# Substitutions in a nanobody designed against PGAM5

The surface covered by this nanobody lies on the mitochondrial serine/threonine-protein phosphatase PGAM5. It comprises the face of a glutamate-rich helix, the loop that follows it, and a short stretch of β-strand. All structures and binding effects described here are computed, and none has been measured.

Target sequence: MKNDNRSPEFLLNAKKYDKASDAEKKKMDEEVKATATRHIILIRHGQYVMDSEKKNLTPLGREQAALVGKRLADSGLKFDGLVMSTMARATETAEIILERMPELKRISCSLLEEGPPYPPVPAVDHWKPPHSEFFSESARIESAFRRHIHRAPPSQKEDSHEIIVCHANVIRYFVCRYVPTSWLIC

Starting nanobody: QVKLQQSGGGLVQPGGSLRLSCAASESVFNLRNRGWYRQAPGNQRELVATIAKYGIIRYADSVKGRFTISRDNAKNTVYLQMNNLEPGDTAVYYCNLAVWRNHNYYDDYWGQGTQVTVSS

A model of the two together, with the target as the first chain:
Amino acid sequence: MKNDNRSPEFLLNAKKYDKASDAEKKKMDEEVKATATRHIILIRHGQYVMDSEKKNLTPLGREQAALVGKRLADSGLKFDGLVMSTMARATETAEIILERMPELKRISCSLLEEGPPYPPVPAVDHWKPPHSEFFSESARIESAFRRHIHRAPPSQKEDSHEIIVCHANVIRYFVCRYVPTSWLIC
Amino acid sequence: QVKLQQSGGGLVQPGGSLRLSCAASESVFNLRNRGWYRQAPGNQRELVATIAKYGIIRYADSVKGRFTISRDNAKNTVYLQMNNLEPGDTAVYYCNLAVWRNHNYYDDYWGQGTQVTVSS
């Protein structure tokens, strides 16, 4: 199934399109058509200290981040940017990765923070947060998806390789949202 | 505001060694980078060596194998060990500390500079 999420940089005017001739519609369709592919690399943060206020990476978590950074730098790919969750563990993971690619553009995005977009399956009797929490968190993570997981804008003429450093639930949401098949448990 | 105090430097014969030190007045949570730059008369300031927050080290090609950058985080200090010095290493050496202001912007802080002169 194809991702129907269009680039936020370009929107087709429905009123103008409905009134256009067939030739004008064809031209308008070509103006919004993506001709490049965005390759999104999703990276989960390294191991972290759960029992601390800041929840920074453990020494092992920093080693994990360093190995990923080395793997990416040695891959032969030219990366076009990195987006990171604002949470300490994800930011620290991304910063370690970026030390091997210091010229890579970085963006911090709070929409990528961890959260529970769905009630647990199976249900957990002793943990029943209000339904409004799942609703608000799923809306936030859907906003992150629409912002970051979309077709290349028409202005992009070359394929890109883009890195997103975030969290398990966010990654699971993105994968399930991108490929919504019955064999994936979301 | 963080202040950088440099020490070391001076006059040395070719083949000699010097060690530069740079102490920061306080620890920095948003550290991006620490390092050494140099400027000879009539030239632009150029990178010599850097050590990033998590330990990635970079050297200018002209000093690889001769210079070693190191740090002592407990003392907020960065060091440059300069071996096999050549007349072309003559310059004013500046300590640099780069601190993230936000995710894409950082501020540079500079030490006062110290003269290194390599002369026969």

Residues are numbered sequentially along each chain, without an antibody numbering scheme. In the starting model, the nanobody's CDR2 loop lies against the target helix around Glu95 and Glu99, while CDR3 meets the strand at Arg106 and Ile107. Each trial modifies the best design so far, called the parent sequence, and is compared with it.

Trial 1. G55K/N104P is predicted to weaken binding greatly. In the parent sequence, Gly55 of CDR2 only grazes target Glu99, and Asn104 of CDR3 hydrogen-bonds to the backbone of target Arg106. The variant cannot be placed reliably on the target. Lysine may strain a turn that needs glycine's flexibility, while proline removes the asparagine amide and constrains CDR3, but the two effects cannot be separated.

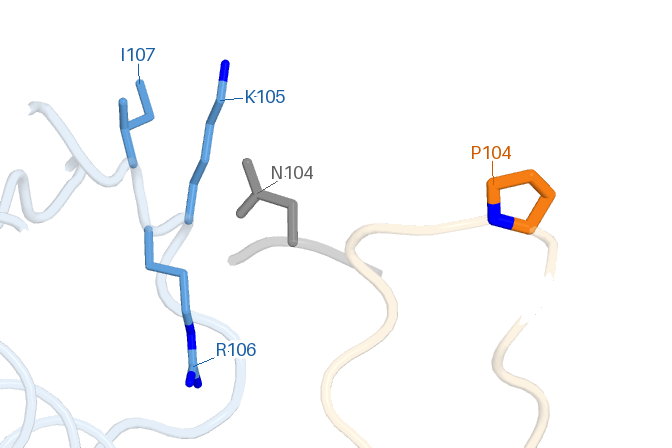
N104P near target Lys105, Arg106 and Ile107, with the variant laid onto the parent's pose, the old side chain in gray, the new one in orange and target residues in blue. The close-ups each come from a single predicted structure, whose polar contacts are dashed; the text counts only contacts that most of the models share.

Trial 2. With Y54K, the modelled interface deteriorates. Tyr54 of CDR2 lies against Glu92, Glu95, Ile96 and Glu99 of the target helix, hydrogen-bonding to Glu95 through its side chain and to Glu99 through its backbone. Lysine might seem a natural partner for three glutamates, yet it yields no dependable binding geometry. The broad ring probably matters more here than complementary charge.

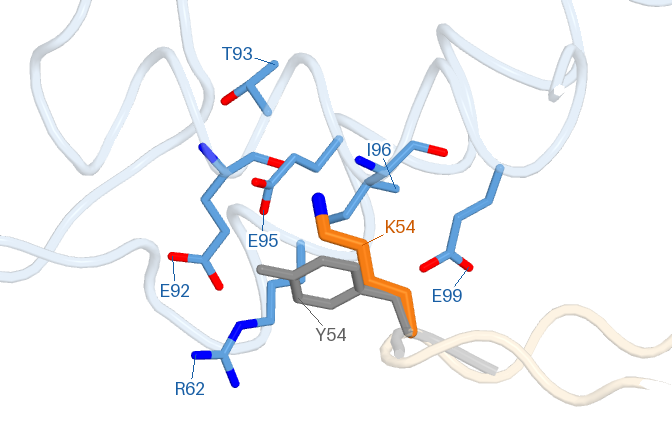
Y54K, laid onto the parent's pose, beside target Glu92, Glu95, Ile96 and Glu99.

Trial 3. H103W leaves predicted binding about the same. His103 of CDR3 rests against target Ile107, whereas tryptophan touches Met84, Arg106 and Ser108 instead. The larger ring appears to trade one contact for others without net benefit, and histidine stays.

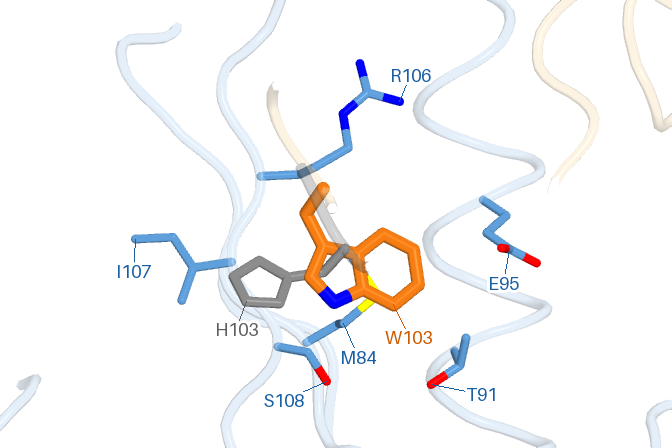
H103W with target Met84, Arg106, Ile107 and Ser108.

Trial 4. R58K brings no appreciable predicted change. Arg58 of CDR2 hydrogen-bonds to the backbone of target Glu99 and Arg100 and leans against Pro102. Lysine keeps the positive charge but makes no lasting contact, which suggests that those bonds contribute little overall. The parent sequence is retained.

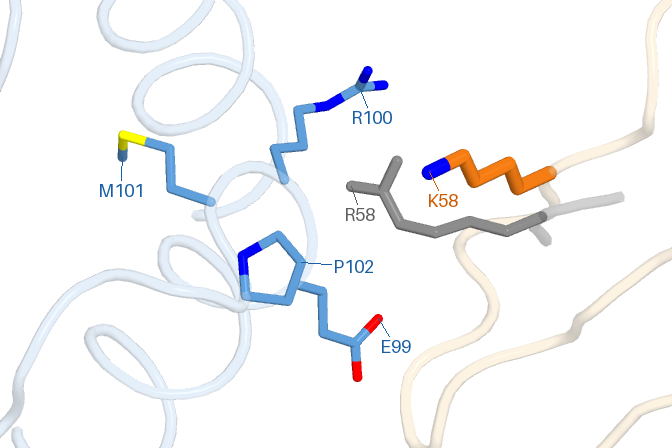
R58K near target Glu99, Arg100 and Pro102.

Trial 5. For W100F, the modelled interface is about as good as before. Both Trp100 of CDR3 and its phenylalanine replacement lie against target Arg106. Aromatic rings pair well with arginine, and the smaller ring seems sufficient, but with no advantage it is not adopted.

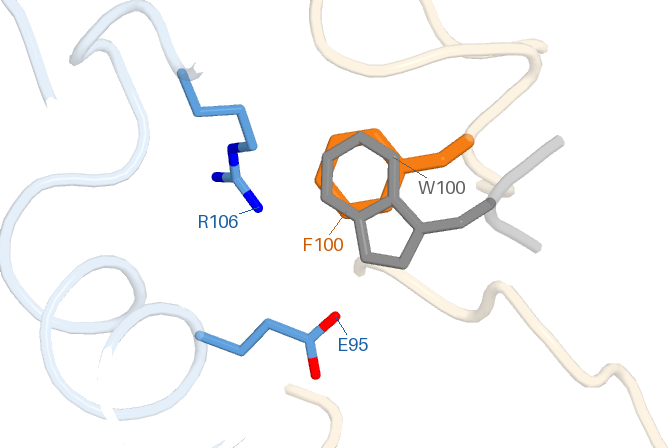
W100F beside target Arg106 and Glu95.

Trial 6. K53R/R58Q is predicted to impair binding. In the parent's CDR2, the backbone of Lys53 hydrogen-bonds to target Glu99, and Arg58 reaches the end of the same helix. The variant has no well-defined placement. Since trial 4 shows that the Arg58 contacts can be spared, the cause may be the lost positive charge at 58, the bulkier group at 53, or both.

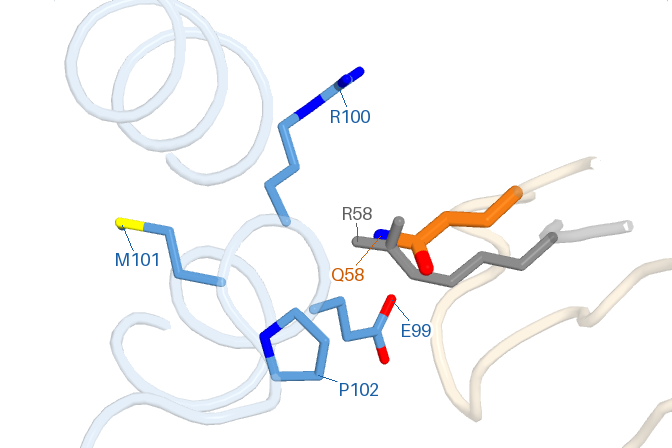
R58Q near target Glu99, Arg100 and Pro102.

Trial 7. R32Y produces a large predicted loss. Arg32 of CDR1 only brushes target Pro102 in the parent sequence, yet with tyrosine the complex is no longer modelled with confidence. So faint a contact does not explain the result. Arginine may supply a useful charge near the acidic target surface, or help to shape the nanobody's own loops.

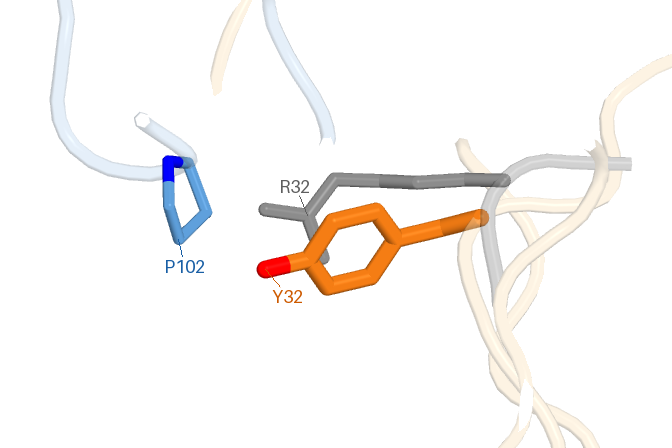
R32Y beside target Pro102.

Trial 8. H103L is predicted to strengthen binding. Where histidine meets only target Ile107, leucine lies along Arg106, Ile107 and Ser108. Its branched, nonpolar side chain probably fits the strand better than either ring tried so far. The gain comes even though nanobody Arg58 loses its hydrogen bond to the target Glu99 backbone, and this variant becomes the parent sequence.

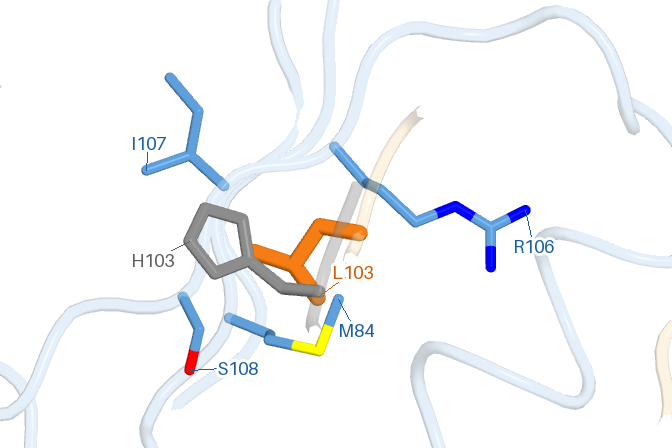
H103L with target Met84, Arg106, Ile107 and Ser108.

Trial 9. With R34T/Y105T, the modelled interface improves. Neither position 34 in CDR1 nor position 105 in CDR3 contacts the target consistently, before or after, so direct contacts offer no explanation. The smaller threonines may let the binding loops settle differently. Neither substitution can be credited alone, and both are carried forward.

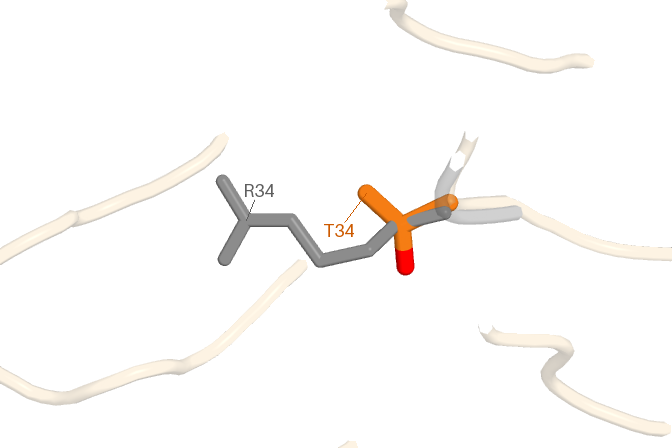
R34T, with no target residue close enough to be drawn.

Trial 10. L103W gives a predicted loss. Leu103 in the parent sequence covers target Arg106, Ile107 and Ser108, and its backbone now hydrogen-bonds to Arg106. Tryptophan reaches Met84 again but gives up both Ile107 and that bond, perhaps because its bulk holds CDR3 off the strand. This agrees with trial 3, since a residue that only matches histidine should fall short of leucine.

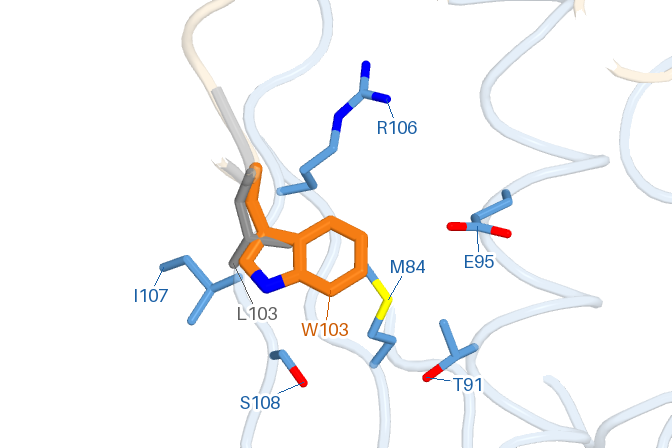
L103W with target Met84, Arg106, Ile107 and Ser108.

Trial 11. I56F is predicted to improve binding greatly. Like isoleucine, phenylalanine at this CDR2 position lies against target Glu99 and Arg100 and hydrogen-bonds to Glu99 through its backbone. Nearby, nanobody Tyr54 gains a contact with target Arg62. Although position 56 keeps the same partners, a flat ring may cover their long side chains more fully and seat CDR2 better on the helix. Phe56 enters the parent sequence.

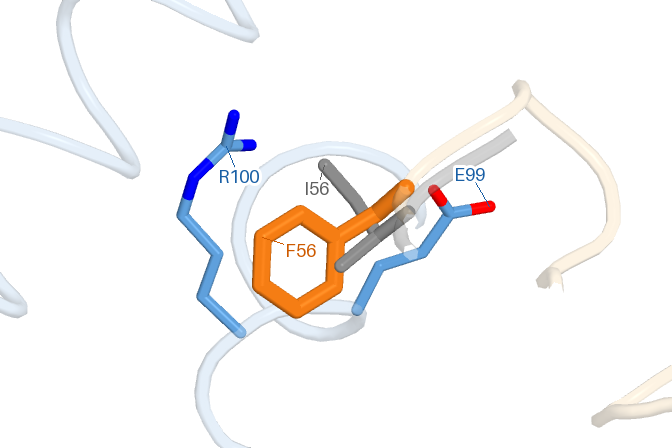
I56F against target Glu99 and Arg100.

Trial 12. F56T is predicted to weaken binding sharply. Threonine keeps none of the contacts that Phe56 makes with target Glu99 and Arg100, and the nanobody shifts to a different pose. The order of preference, phenylalanine over isoleucine over threonine, suggests that this position needs a large nonpolar surface.

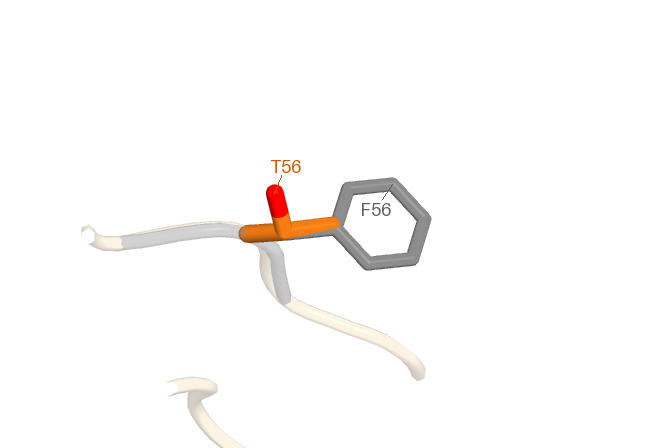
F56T, with the parent nanobody laid onto the new pose and no target residue close enough to be drawn.

Trial 13. With Y54A, the modelled interface deteriorates severely. Alanine removes the ring that touches target Arg62, Glu92, Ile96 and Glu99, along with the hydroxyl that bonds to Glu95. No convincing pose remains. Alanine could in principle keep the backbone bond to Glu99, so the tyrosine side chain itself appears to anchor the loop.

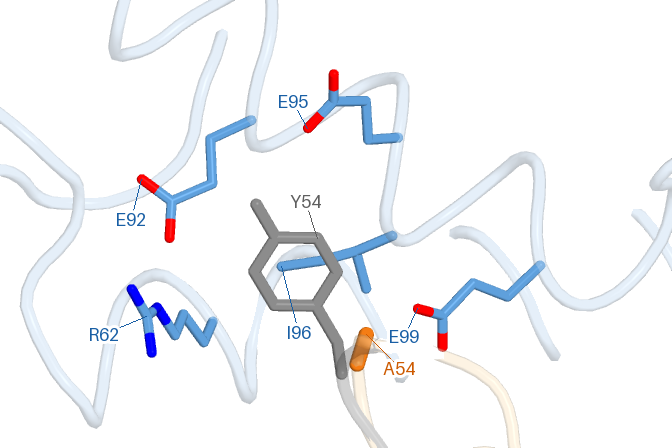
Y54A, laid onto the parent's pose, beside target Arg62, Glu92, Glu95, Ile96 and Glu99.

Trial 14. L103D is predicted to impair binding. Aspartate keeps leucine's backbone bond to target Arg106, still touches Arg106 and Ile107, and adds hydrogen bonds to the backbone and side chain of Ser108. Elsewhere, nanobody Lys53 forms a salt bridge with target Glu95, and nanobody Asn104 settles against Arg106. More polar contacts need not make a better interface: the cost of stripping water from a carboxylate and losing leucine's nonpolar surface probably outweighs them.

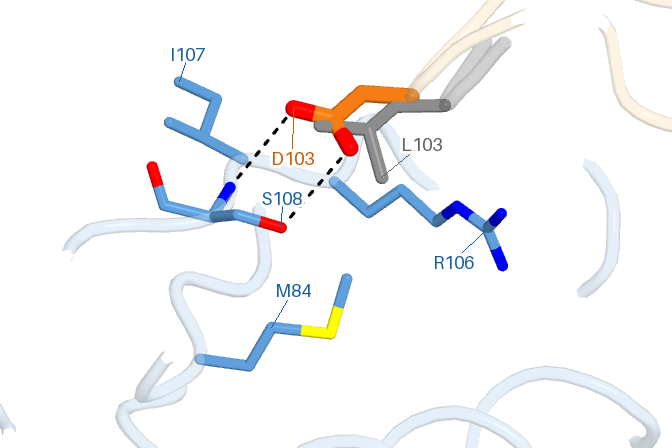
L103D with target Arg106, Ile107 and Ser108.

Trial 15. A predicted loss follows R58N/L103H. Nanobody Arg58 by now only skims target Glu99, Arg100 and Pro102, and asparagine makes no persistent contact. Histidine at 103 keeps the backbone bond to target Arg106 and touches Arg106 and Ser108, but misses Ile107. Reversing trial 8 is a plausible cause, although the charge removed at 58 may also contribute.

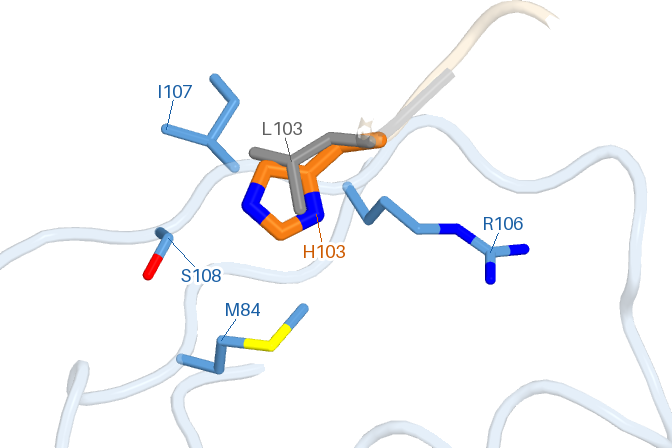
L103H with target Arg106, Ile107 and Ser108.

Trial 16. Y54R is predicted to weaken binding greatly. Tyrosine's contacts across the target helix, including its bond to Glu95, give way to a complex with no reliable arrangement. Arginine is large and can pair with glutamate, but it fares poorly, as lysine and alanine do. The common factor seems to be loss of the phenolic side chain, which offers both a rigid face and a well-placed hydroxyl.

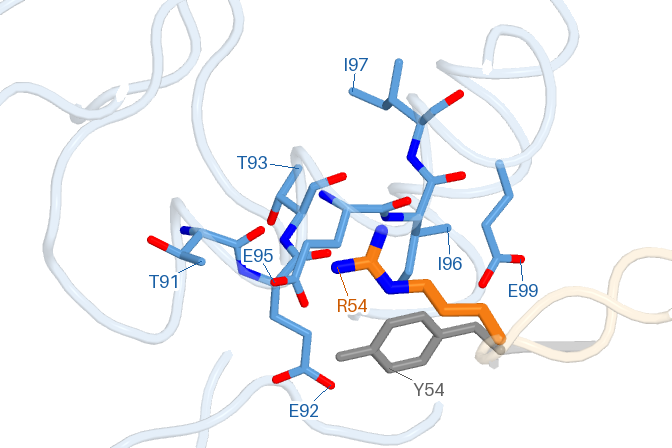
Y54R, laid onto the parent's pose, beside target Glu92, Glu95, Ile96 and Glu99.

Trial 17. R32S leads to a large predicted loss. In the current parent sequence, Arg32 hydrogen-bonds to the backbone of target Pro102 and forms a salt bridge with Glu103, whereas serine holds neither. Nanobody Lys53 also exchanges its backbone bond to target Glu99 for a salt bridge with Glu95. Taken with trial 7, this suggests that position 32 needs arginine's reach and positive charge, which neither serine nor tyrosine reproduces.

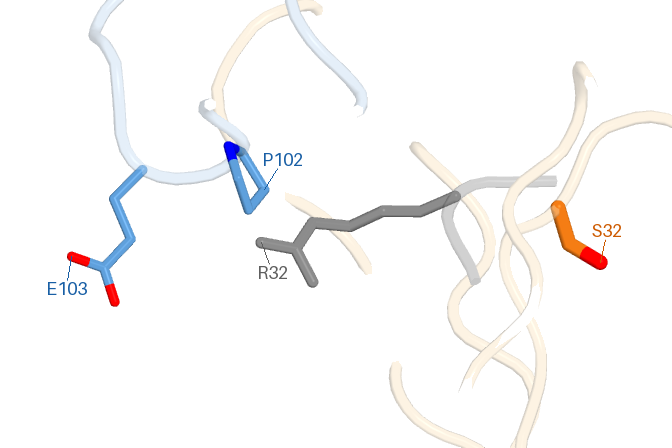
R32S near target Pro102 and Glu103.

Trial 18. N104S is predicted to impair binding. Asn104 of CDR3 rests against target Lys105 and hydrogen-bonds to the backbone of Arg106. The shorter serine loses both contacts, and the backbone bond from nanobody Leu103 to Arg106 disappears too. The asparagine therefore seems to help hold this stretch of CDR3 along the strand.

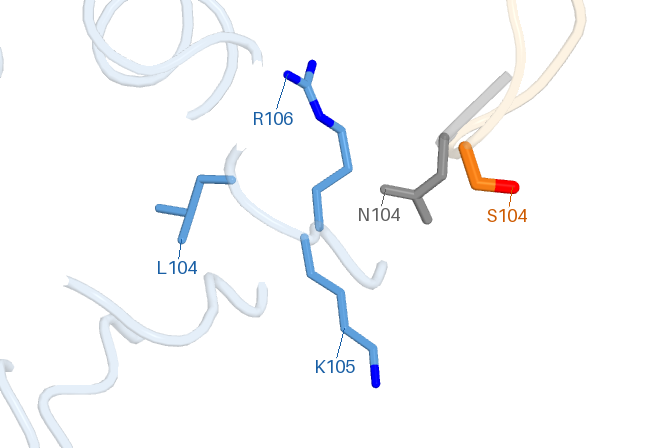
N104S near target Leu104, Lys105 and Arg106.

The best design overall is the one from trial 11, which carries R34T/I56F/H103L/Y105T. Its interface is modelled with confidence, and it is predicted to bind far better than the starting nanobody.

Final nanobody: QVKLQQSGGGLVQPGGSLRLSCAASESVFNLRNTGWYRQAPGNQRELVATIAKYGFIRYADSVKGRFTISRDNAKNTVYLQMNNLEPGDTAVYYCNLAVWRNLNTYDDYWGQGTQVTVSS

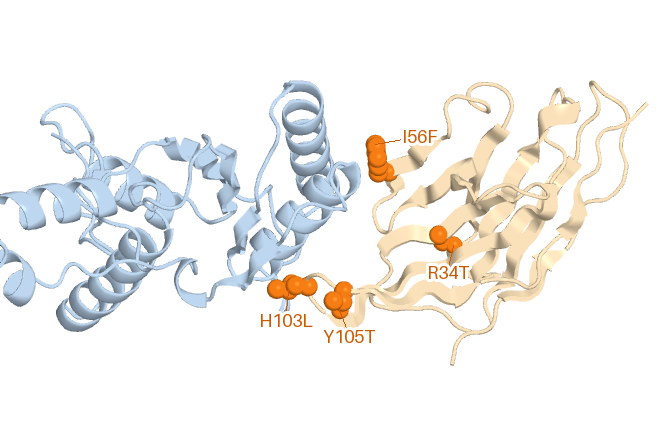
The final complex, with the target in pale blue, the nanobody in pale orange and the side chains that differ from the start as orange spheres.

Against this surface of PGAM5, the predictions favor a binder that holds the helix, loop and strand together. The helix is best covered by two aromatic residues of CDR2: tyrosine at 54, bonded to target Glu95, and phenylalanine at 56, over target Glu99 and Arg100. The backbone of nanobody residues 53, 54 and 56 also bonds to Glu99. The target loop favors arginine at nanobody position 32, reaching Pro102 and Glu103. Along the strand, the preferred CDR3 residues are a medium-sized nonpolar leucine at 103 and asparagine at 104, both bonded to target Arg106. Threonines at 34 and 105 are favored as a pair, while position 100 accepts tryptophan or phenylalanine and position 58 accepts arginine or lysine.

The predictions argue against replacing Tyr54 with a small or positively charged residue, however acidic the helix looks. They also disfavor a small polar residue at 56, tyrosine or serine at 32, a bulky ring or carboxylate at 103, and a shortened side chain at 104.